Student: The target is a bacterial DUF4304 domain-containing protein: MSDYTEEIHVVGNHLESLVAEWYELQGYFIRRNVKVGKRPRGGYECELDVVGFHPEQRSLVQIEPSLDAHTWTKREARYSKKFEAGRKYIPGLFPSMAIPEEAIDQIALFVYGGKSRDCIAGGRVILIRDFMEEIRAGIRDRRVARAAIPERFPLLRTLQFAAEYWERQEPR

The starting antibody Fv, with its heavy (H:) and light (L:) chains each numbered sequentially, is: VH: QVQLVESGPGRVKPSQTLSLTCTVSGDSISFPSILWNWIRQPAGKELEWIGRINGNGIAKYNPSLKSRVTISVDRSKNEFSLTLNSVTAADTAVYFCGRSTGIRAIGYWGQGTLVTVSS VL: AIQMTQSPSTLSASVGDRVTITCRASQDITRRLAWYQQKPGKAPKLLIYDASKLRSGVPTRFSGSGSGTEFTLTISSLQPDDFASYYCQQYYDGFTFGRGTKVEIK

The predicted pose of the binder on its target:
């Protein structure tokens, strides 16, 4: 007897990769697509997109990037589940560190947004324009010839080239 | 020990710009998950959150003040600043700077500085 | 914006009394609520965060409870140092403070 089971395939995306590179450049250890809350019957309660730990700051970040264009109401329901799961399960991913739940910075990153909101489901909202400006500000003094971004960060290295050569030539 | 100290003029004339600086010691302003807040309190009145910024320059503002307020960070001086344009007597208050981790409670506060808006 | 309704606005009490202060949110804020103590001329001091978690160094006579829309700060046995104003603050969406409760000597 065959049993048809629908599997949800998690496909990494460029936005998640850029988030991971940016946080790794800042000294975070990054885990992506973290399945949490393993059920006795199988499966998991939730999947967290990006979880980072900064060993010097001893802090945790959970970043949930999305390309969705959903209403803020639909986003609220989705992110409530994501951020509740993060608060519940992320501390257990780092048991030897004894990191408290309140040290978790929870971020919803949206590409599409109309009226901006400050928070969603207890996490802070960042829109792509602000996120890209954060990256640009953090890399603008890194000259390609003198302070190259490591090759393991191809997205950031491409942005470093763009920041150096487009700013010099960019019309407004 | 984290300390925050507000500085700036104690008096500003109506229609001019209020500018304050918060100097941070005992912590680095550069960590992206630490948020640096401005809060004000008119005499005998409720506290009002003005806005916040992180060390990478991502700012958010109270919608009621957004058209007049700018918050900025100076990483080399370990400071962050408030600019409030076109002040009126309603802007007279004690101004506090504050530190929070992510969207959390404000765990560290400056002592506050009184700013009076008068001719 | 999320509004915080705090009651009572003023409370008269004697040393040793059990004091209860209430804060109501205009929408579900989960447990994203803090309580502050403020004495005249001083900055607020964080007492309770995440509705019920006591900040390090705060006396255990302070406790917080609630979730969703209704929250309570309790002082189990009022001490002379506790005569002050108390504020709740939500941090679920933006930052909004209650109007405060002044605890005065009876």
């Amino acid at each position: 007897m065959s049993d048809y089971t629908e599997e949800i395939h998690v496909v990494g995306n460029h936005l998640e990769s850029l988030v991971a590179e940016w946080y790794e450049l800042q000294g975070y250890f990054i885990r992506r697509n973290v399945k949490v809350g393993k059920r006795p019957r199988g499966g998991y309660e939730c999947e967290l997109d990006v979880v980072g730990f900064h060993p010097e700051q001893r802090s945790l970040v959970q970043i949930e990037p999305s390309l969705d264009a959903h209403t803020w109401t639909k986003r609220e329901a989705r992110y409530s589940k994501k951020f509740e799961a993060g608060r519940k399960y992320i501390p257990g991913l780092f048991p030897s560190m004894a990191i408290p739940e309140e040290a978790i910075d929870q971020i919803a990153l949206f590409v599409y947004g109309g009226k901006s909101r400050d928070c969603i489901a207890g996490g802070r909202v960042i829109l792509i324009r602000d996120f890209m400006e954060e990256i640009r500000a953090g890399i603008r003094d890194r000259r390609v010839a003198r302070a190259a971004i490591p090759e393991r960060f191809p997205l950031l290295r491409t942005l470093q080239f763009a920041a150096e050569y487009w700013e010099r030539q960019e019309p407004r | 020990q984290v300390q925050l100290v507000e500085s700036g003029p104690g008096r500003v004339k109506p229609s001019q710009t209020l500018s304050l600086t918060c100097t941070v010691s005992g912590d680095s302003i550069s960590f992206p998950s630490i948020l640096w807040n401005w809060i004000r309190q008119p005499a005998g009145k409720e506290l009002e959150w003005i806005g916040r910024i992180n060390g990478n320059g991502i700012a958010k503002y109270n919608p009621s003040l957004k058209s007049r307020v700018t918050i900025s960070v100076d990483r080399s001086k370990n400071e962050f600043s408030l600019t409030l344009n076109s002040v009126t007597a309603a802007d007279t208050a004690v101004y506090f700077c504050g530190r929070s981790t992510g969207i959390r409670a404000i765990g560290y506060w400056g002592q506050g500085t009184l700013v009076t808006v008068s001719s | 914006a999320i509004q915080m309704t705090q009651s009572p606005s003023t409370l008269s009490a004697s040393v040793g009394d059990r004091v209860t202060i209430t804060c109501r949110a205009s929408q579900d804020i989960t447990r994203r609520l803090a309580w502050y103590q403020q004495k005249p001329g001083k900055a607020p001091k964080l007492l309770i965060y995440d509705a019920s978690k006591l900040r390090s160094g705060v006396p255990t006579r302070f406790s917080g409870s609630g979730s969703g829309t209704e929250f309570t700060l309790t002082i189990s046995s009022l001490q002379p140092d506790d005569f002050a104003s108390y504020y709740c603050q939500q941090y679920y969406d933006g930052f909004t403070f209650g109007r405060g409760t002044k605890v005065e000597i009876k």

Tutor: All structures and effects here are a model's predictions, plausible but unverified by measurement.

Student: If I introduce tryptophan in place of H:Ile103, L:Arg32 and L:Tyr92, does binding go down?

Tutor: No, predicted binding holds steady. H:Trp103 trades the target's Cys119 and Arg124 for Gly122. The light-chain rings pack against the target but give up hydrogen bonds to Glu76, Gln106 and Gly122, so gains and losses may cancel. The starting design remains the parent sequence.

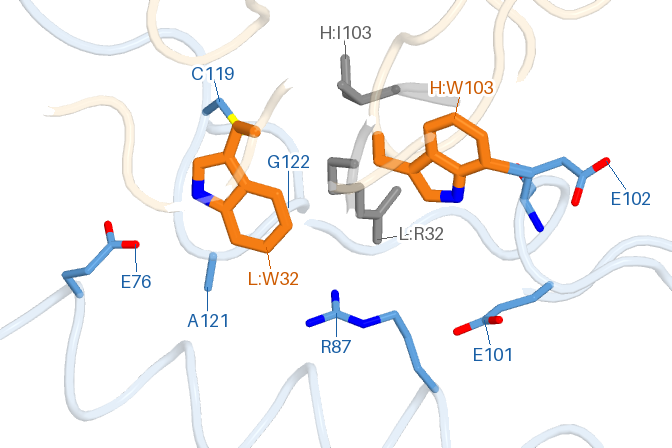
Tryptophan in place of H:Ile103 and L:Arg32 near Cys119 and Gly122, with old side chains gray, new ones orange and target residues blue. Only one of the repeated predictions is pictured each time, with dashes for its possible hydrogen bonds; a bond that most other predictions lack is treated as absent in the text.

Student: Do tyrosine in place of H:Phe31, asparagine in place of H:Ser33 and isoleucine in place of H:Asn56 improve binding?

Tutor: No, predicted binding is worse, with no reliable placement on the target. Isoleucine cannot make H:Asn56's hydrogen bonds to Gln26 and Glu134, but any of the three mutations could be responsible.

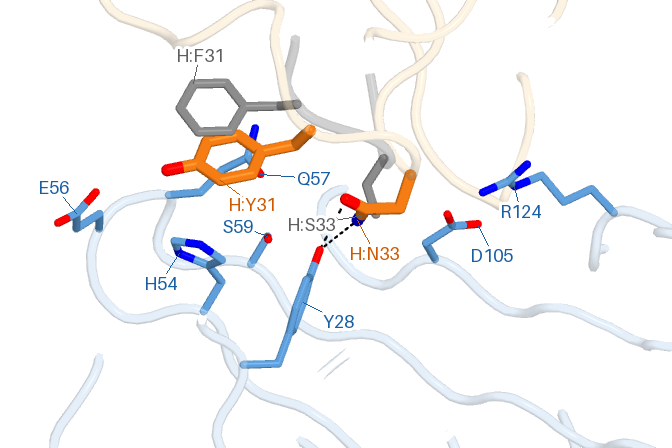
Tyrosine in place of H:Phe31 and asparagine in place of H:Ser33, near Gln57 and Asp105.

Student: Say whether serine in place of H:Asn56, leucine in place of L:Tyr92 and glycine in place of L:Asp93 hurt or help.

Tutor: They hurt predicted binding badly, leaving the fit uncertain. The original side chains bond to Gln26, Glu134, Glu76 and Arg117, and disturbing so many polar contacts together may be too costly.

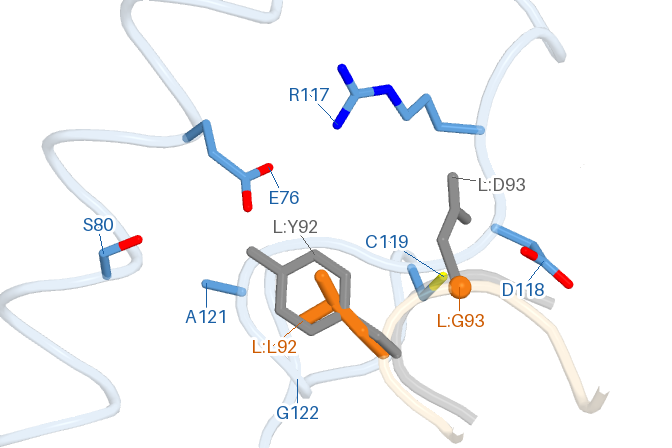
Leucine in place of L:Tyr92 and glycine in place of L:Asp93, near Glu76 and Arg117.

Student: Do tyrosine in place of H:Phe31, isoleucine in place of H:Pro32 and asparagine in place of L:Asp93 make the binder less effective?

Tutor: No, it is predicted to be more effective, and becomes the parent sequence. In the first heavy-chain loop, H:Tyr31 still lies against Gln57 while its hydroxyl reaches Glu56. H:Ile32 leaves proline's contacts with Tyr28 and Arg124 for Trp22, Tyr23, Gln26 and Glu134, a partly aromatic helical patch that plausibly suits a greasy side chain. L:Asn93 swaps the Arg117 salt bridge for a hydrogen bond to Asp118's backbone.

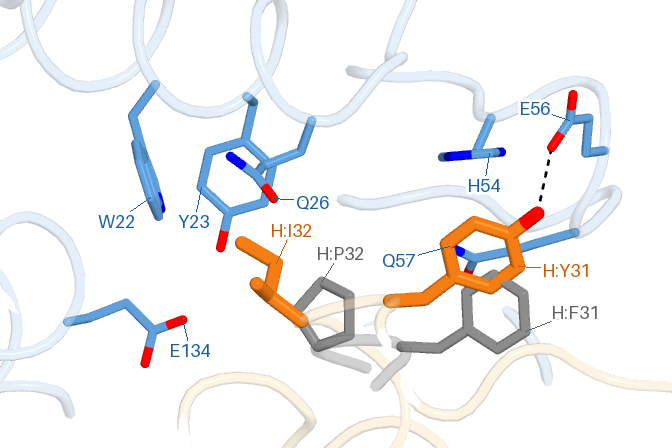
Isoleucine in place of H:Pro32 and tyrosine in place of H:Phe31, near Trp22, Tyr23 and Glu56.

Student: If I put tyrosine in place of H:Asn54, aspartate in place of L:Arg55 and isoleucine in place of L:Asn93, does binding drop?

Tutor: Yes, the predicted drop is steep, and no dependable structure emerges. The two asparagines hydrogen-bond to Glu134 and Asp118, and L:Arg55 pairs with Glu102, which aspartate would probably repel.

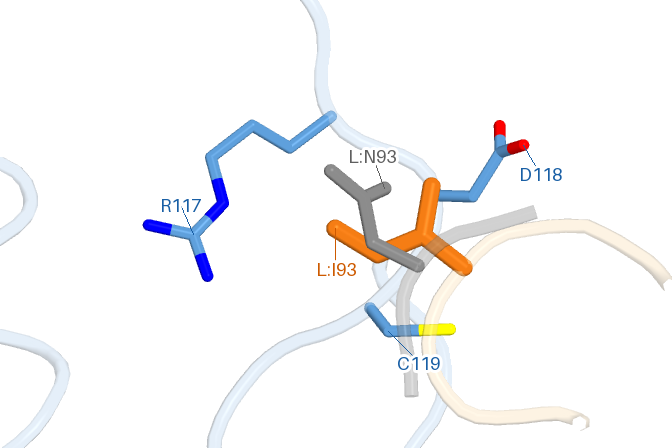
Isoleucine in place of L:Asn93 near Asp118, overlaid on the parent sequence's pose.

Student: Do lysine in place of H:Asn56 and leucine in place of H:Ile103 give better binding?

Tutor: No, modelled binding is far worse, and the placement is unreliable. H:Asn56 bonds to Glu134, which might seem to welcome lysine, while H:Ile103 rests on Cys119 and Arg124. Those contacts don't explain the loss.

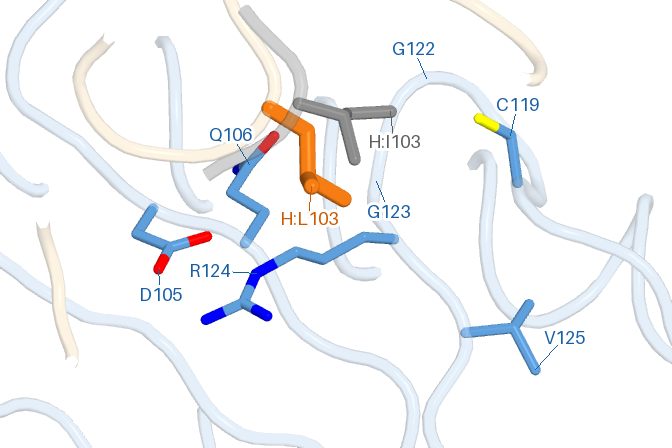
Leucine in place of H:Ile103 near Cys119 and Arg124, overlaid on the parent sequence's pose.

Student: Do valine in place of H:Ile58, lysine in place of L:Arg55 and phenylalanine in place of L:Tyr92 hurt or help?

Tutor: Neither, by prediction, so the parent sequence stays. The shorter H:Val58 keeps Glu134 but loses Glu133, and the bonds to Glu102 and Glu76 from the other two positions disappear. A new salt bridge between H:Arg104 and Asp118 may compensate.

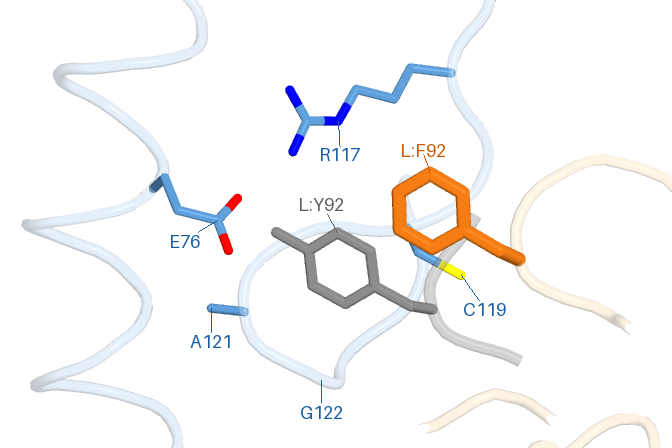
Phenylalanine in place of L:Tyr92, near Glu76 and Cys119.

Student: Do glutamine in place of H:Thr101 and glutamate in place of H:Ile103 weaken the binder?

Tutor: No, it is expected to be equally effective, though it sits differently, and neither mutation is kept. In the third heavy-chain loop, H:Gln101 loses threonine's hydrogen bond to Glu102's backbone. H:Glu103 stays against Arg124, without forming a salt bridge.

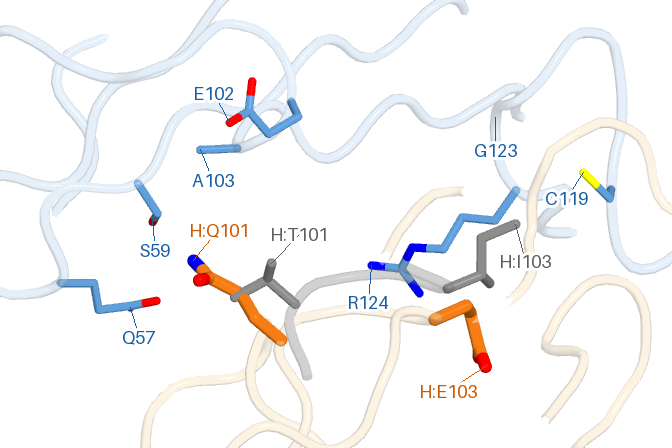
Glutamate in place of H:Ile103 and glutamine in place of H:Thr101, near Arg124 and Glu102.

Student: With tyrosine in place of H:Ser33, glutamine in place of H:Asn54 and tyrosine in place of L:Arg32, does binding go down?

Tutor: Yes, predicted binding falls and the binder shifts. H:Tyr33 lies against Ser59 and Asp105, giving up serine's hydrogen bonds to Tyr28 and Gln57. H:Gln54 loses Glu134, and H:Tyr31 loses Glu56. L:Tyr32 finds new bonds to Glu76 and Ala121, apparently too little compensation.

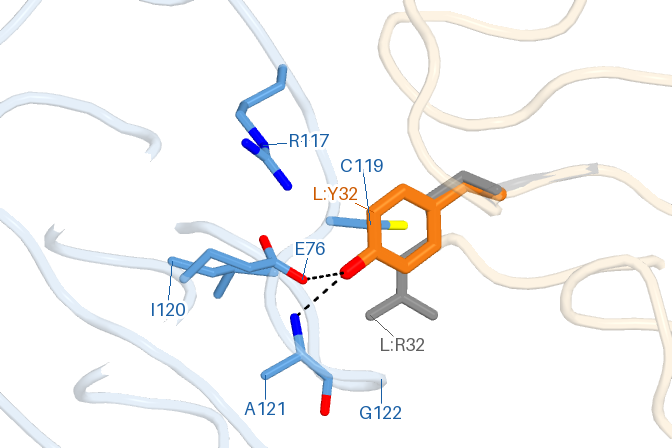
Tyrosine in place of L:Arg32 near Glu76 and Ala121, with the parent sequence overlaid on the new pose.

Student: Does the binder bind better with arginine in place of H:Ile32 and methionine in place of H:Ile34?

Tutor: No, it is predicted to bind far worse, with no trustworthy fit. H:Ile34 only grazes Gln57, so suspicion falls on putting a long, charged side chain where H:Ile32 meets Trp22 and Tyr23.

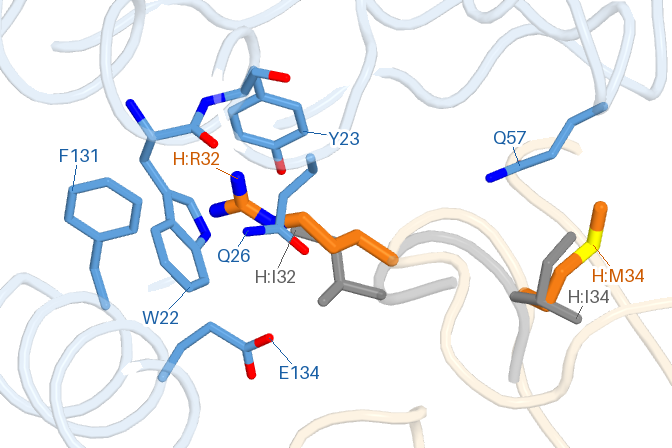
Arginine in place of H:Ile32 and methionine in place of H:Ile34 near Trp22, Tyr23 and Gln57, overlaid on the parent sequence's pose.

Student: Say whether phenylalanine in place of H:Leu35, valine in place of H:Asn56 and phenylalanine in place of L:Tyr92 hurt or help.

Tutor: They help predicted binding, and all three enter the parent sequence. H:Phe35 reaches Arg124, where leucine has no lasting contact. In the second heavy-chain loop, H:Val56 exchanges a hydrogen bond for packing along Glu134, Ala137 and Gly138, a helix surface that may suit a compact nonpolar group. L:Phe92 gives up Glu76 and settles against Cys119. The credit cannot be divided.

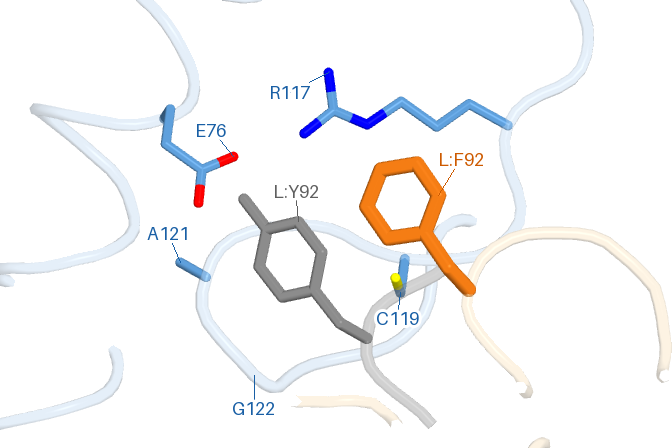
Phenylalanine in place of L:Tyr92, near Cys119 and Glu76.

Student: Do tryptophan in place of H:Ile32, histidine in place of H:Ile34 and tyrosine in place of H:Ile103 make the binder less effective?

Tutor: Yes, far less in the model, which cannot place it with confidence. Tryptophan may overcrowd H:Ile32's site against Trp22 and Tyr23. Bulk at H:103 is a weaker suspect, since an earlier trial tolerates tryptophan there.

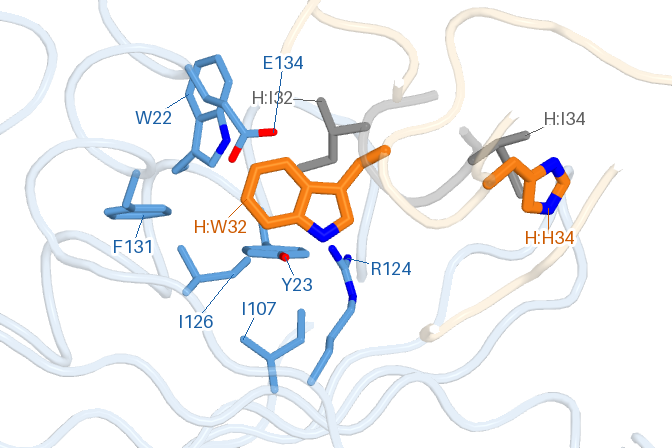
Tryptophan in place of H:Ile32 and histidine in place of H:Ile34, near Trp22 and Tyr23.

Student: If I introduce asparagine in place of H:Ser33 and leucine in place of H:Ile103, does binding go down?

Tutor: No, predicted binding goes up, and this becomes the parent sequence. H:Asn33 still hydrogen-bonds to Tyr28 and Gln57, and H:Leu103 still rests on Arg124, so the contacts don't explain the gain. Each mutation also appears in an earlier losing trial, which shows how much the accompanying residues matter.

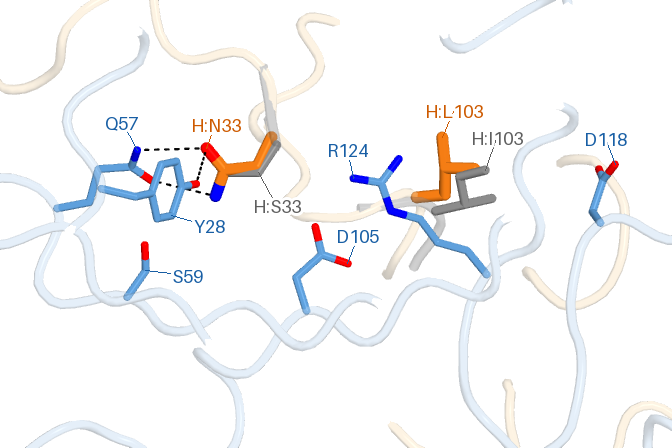
Asparagine in place of H:Ser33 and leucine in place of H:Ile103, near Tyr28, Gln57 and Arg124.

Student: Do glycine in place of H:Ala105 and aspartate in place of L:Thr30 improve binding?

Tutor: No, computed binding stays about the same, and neither is kept. Neither position holds a steady target contact before or after. Elsewhere, H:Val56 gains Trp22, while H:Asn33 loses Tyr28 and H:Phe35 loses Arg124.

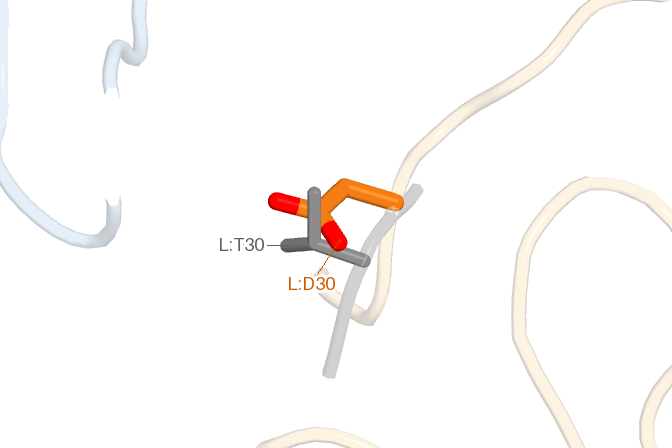
Aspartate in place of L:Thr30, with no target residue close enough to show.

Student: Do glycine in place of H:Asn33 and lysine in place of H:Gly102 hurt or help?

Tutor: They hurt predicted binding greatly. H:Lys102 adds packing against Ala103, Ile104 and Asp105, but H:Gly33 has no side chain to bond with Tyr28 and Gln57, and H:Asn54 loses Glu134. The lost hydrogen bonds probably outweigh the packing.

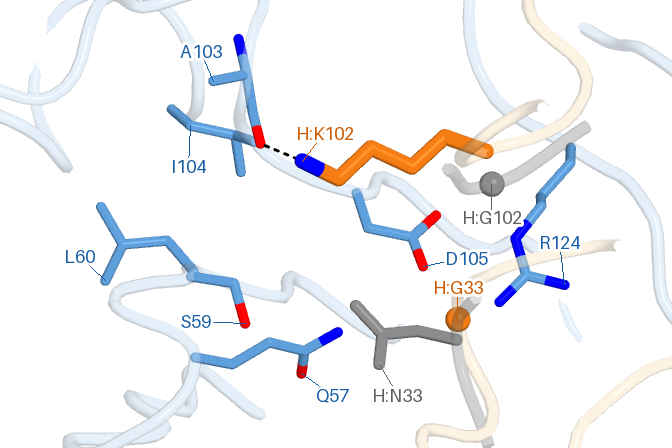
Lysine in place of H:Gly102 and glycine in place of H:Asn33, near Asp105 and Gln57.

Student: Do phenylalanine in place of H:Asn33 and histidine in place of H:Lys60 weaken the binder?

Tutor: Yes, it is predicted to be far less effective, and its placement is doubtful. Phenylalanine cannot replace the hydrogen bonds to Tyr28 and Gln57, and mostly uncharged histidine is a poor substitute in H:Lys60's salt bridge with Asp118.

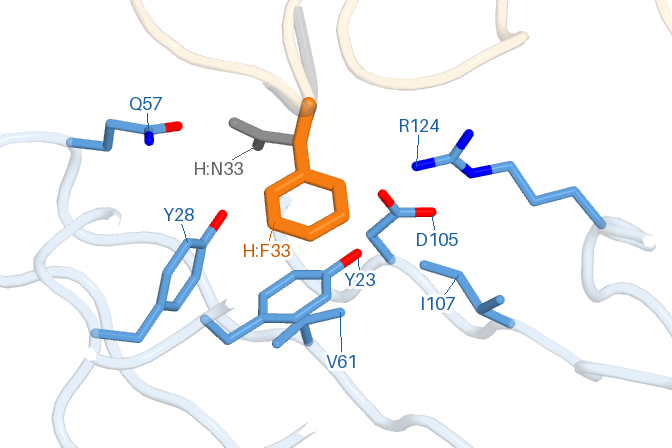
Phenylalanine in place of H:Asn33 near Tyr28 and Gln57, overlaid on the parent sequence's pose.

Student: Which design is best overall?

Tutor: The one carrying H:Tyr31, H:Ile32, H:Asn33, H:Phe35, H:Val56, H:Leu103, L:Phe92 and L:Asn93. It is predicted to bind far better than the start, with a confidently modelled interface: VH: QVQLVESGPGRVKPSQTLSLTCTVSGDSISYINIFWNWIRQPAGKELEWIGRINGVGIAKYNPSLKSRVTISVDRSKNEFSLTLNSVTAADTAVYFCGRSTGLRAIGYWGQGTLVTVSS VL: AIQMTQSPSTLSASVGDRVTITCRASQDITRRLAWYQQKPGKAPKLLIYDASKLRSGVPTRFSGSGSGTEFTLTISSLQPDDFASYYCQQYFNGFTFGRGTKVEIK

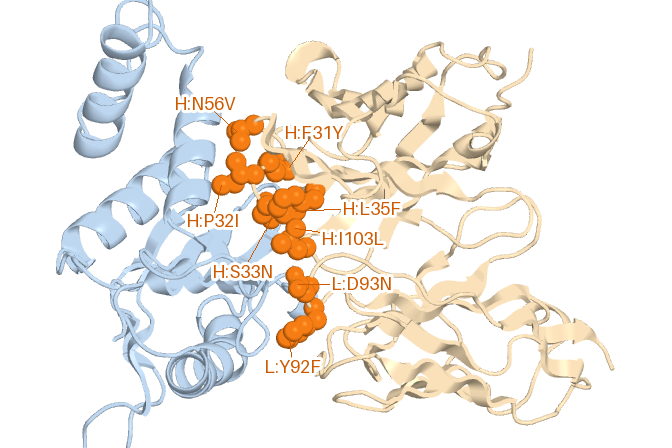
The whole final complex, with the target pale blue, the binder pale orange and the mutated side chains as orange spheres.

Student: What does this target want from a binder?

Tutor: The predictions favor moderately sized nonpolar side chains on its helices: H:Ile32 against Trp22 and Tyr23, H:Val56 against Ala137 and Gly138, and H:Ile58 against Glu133 and Glu134. They also favor H:Phe35 and H:Leu103 on Arg124, though H:103 tolerates variety, and L:Phe92 on Cys119.

Around that packing, they favor hydrogen bonds from H:Tyr31 to Glu56, from a small polar residue at H:33 to Tyr28 and Gln57, from H:Asn54 to Glu134, and from L:Tyr49 to Glu102. Positive H:Lys60 and L:Lys53 complement Asp118 and Glu101.

They argue against arginine or tryptophan at H:32, glycine or aromatic rings at H:33, larger residues at H:54, and aspartate at L:55. Every trial combines mutations, so each of these preferences remains an inference.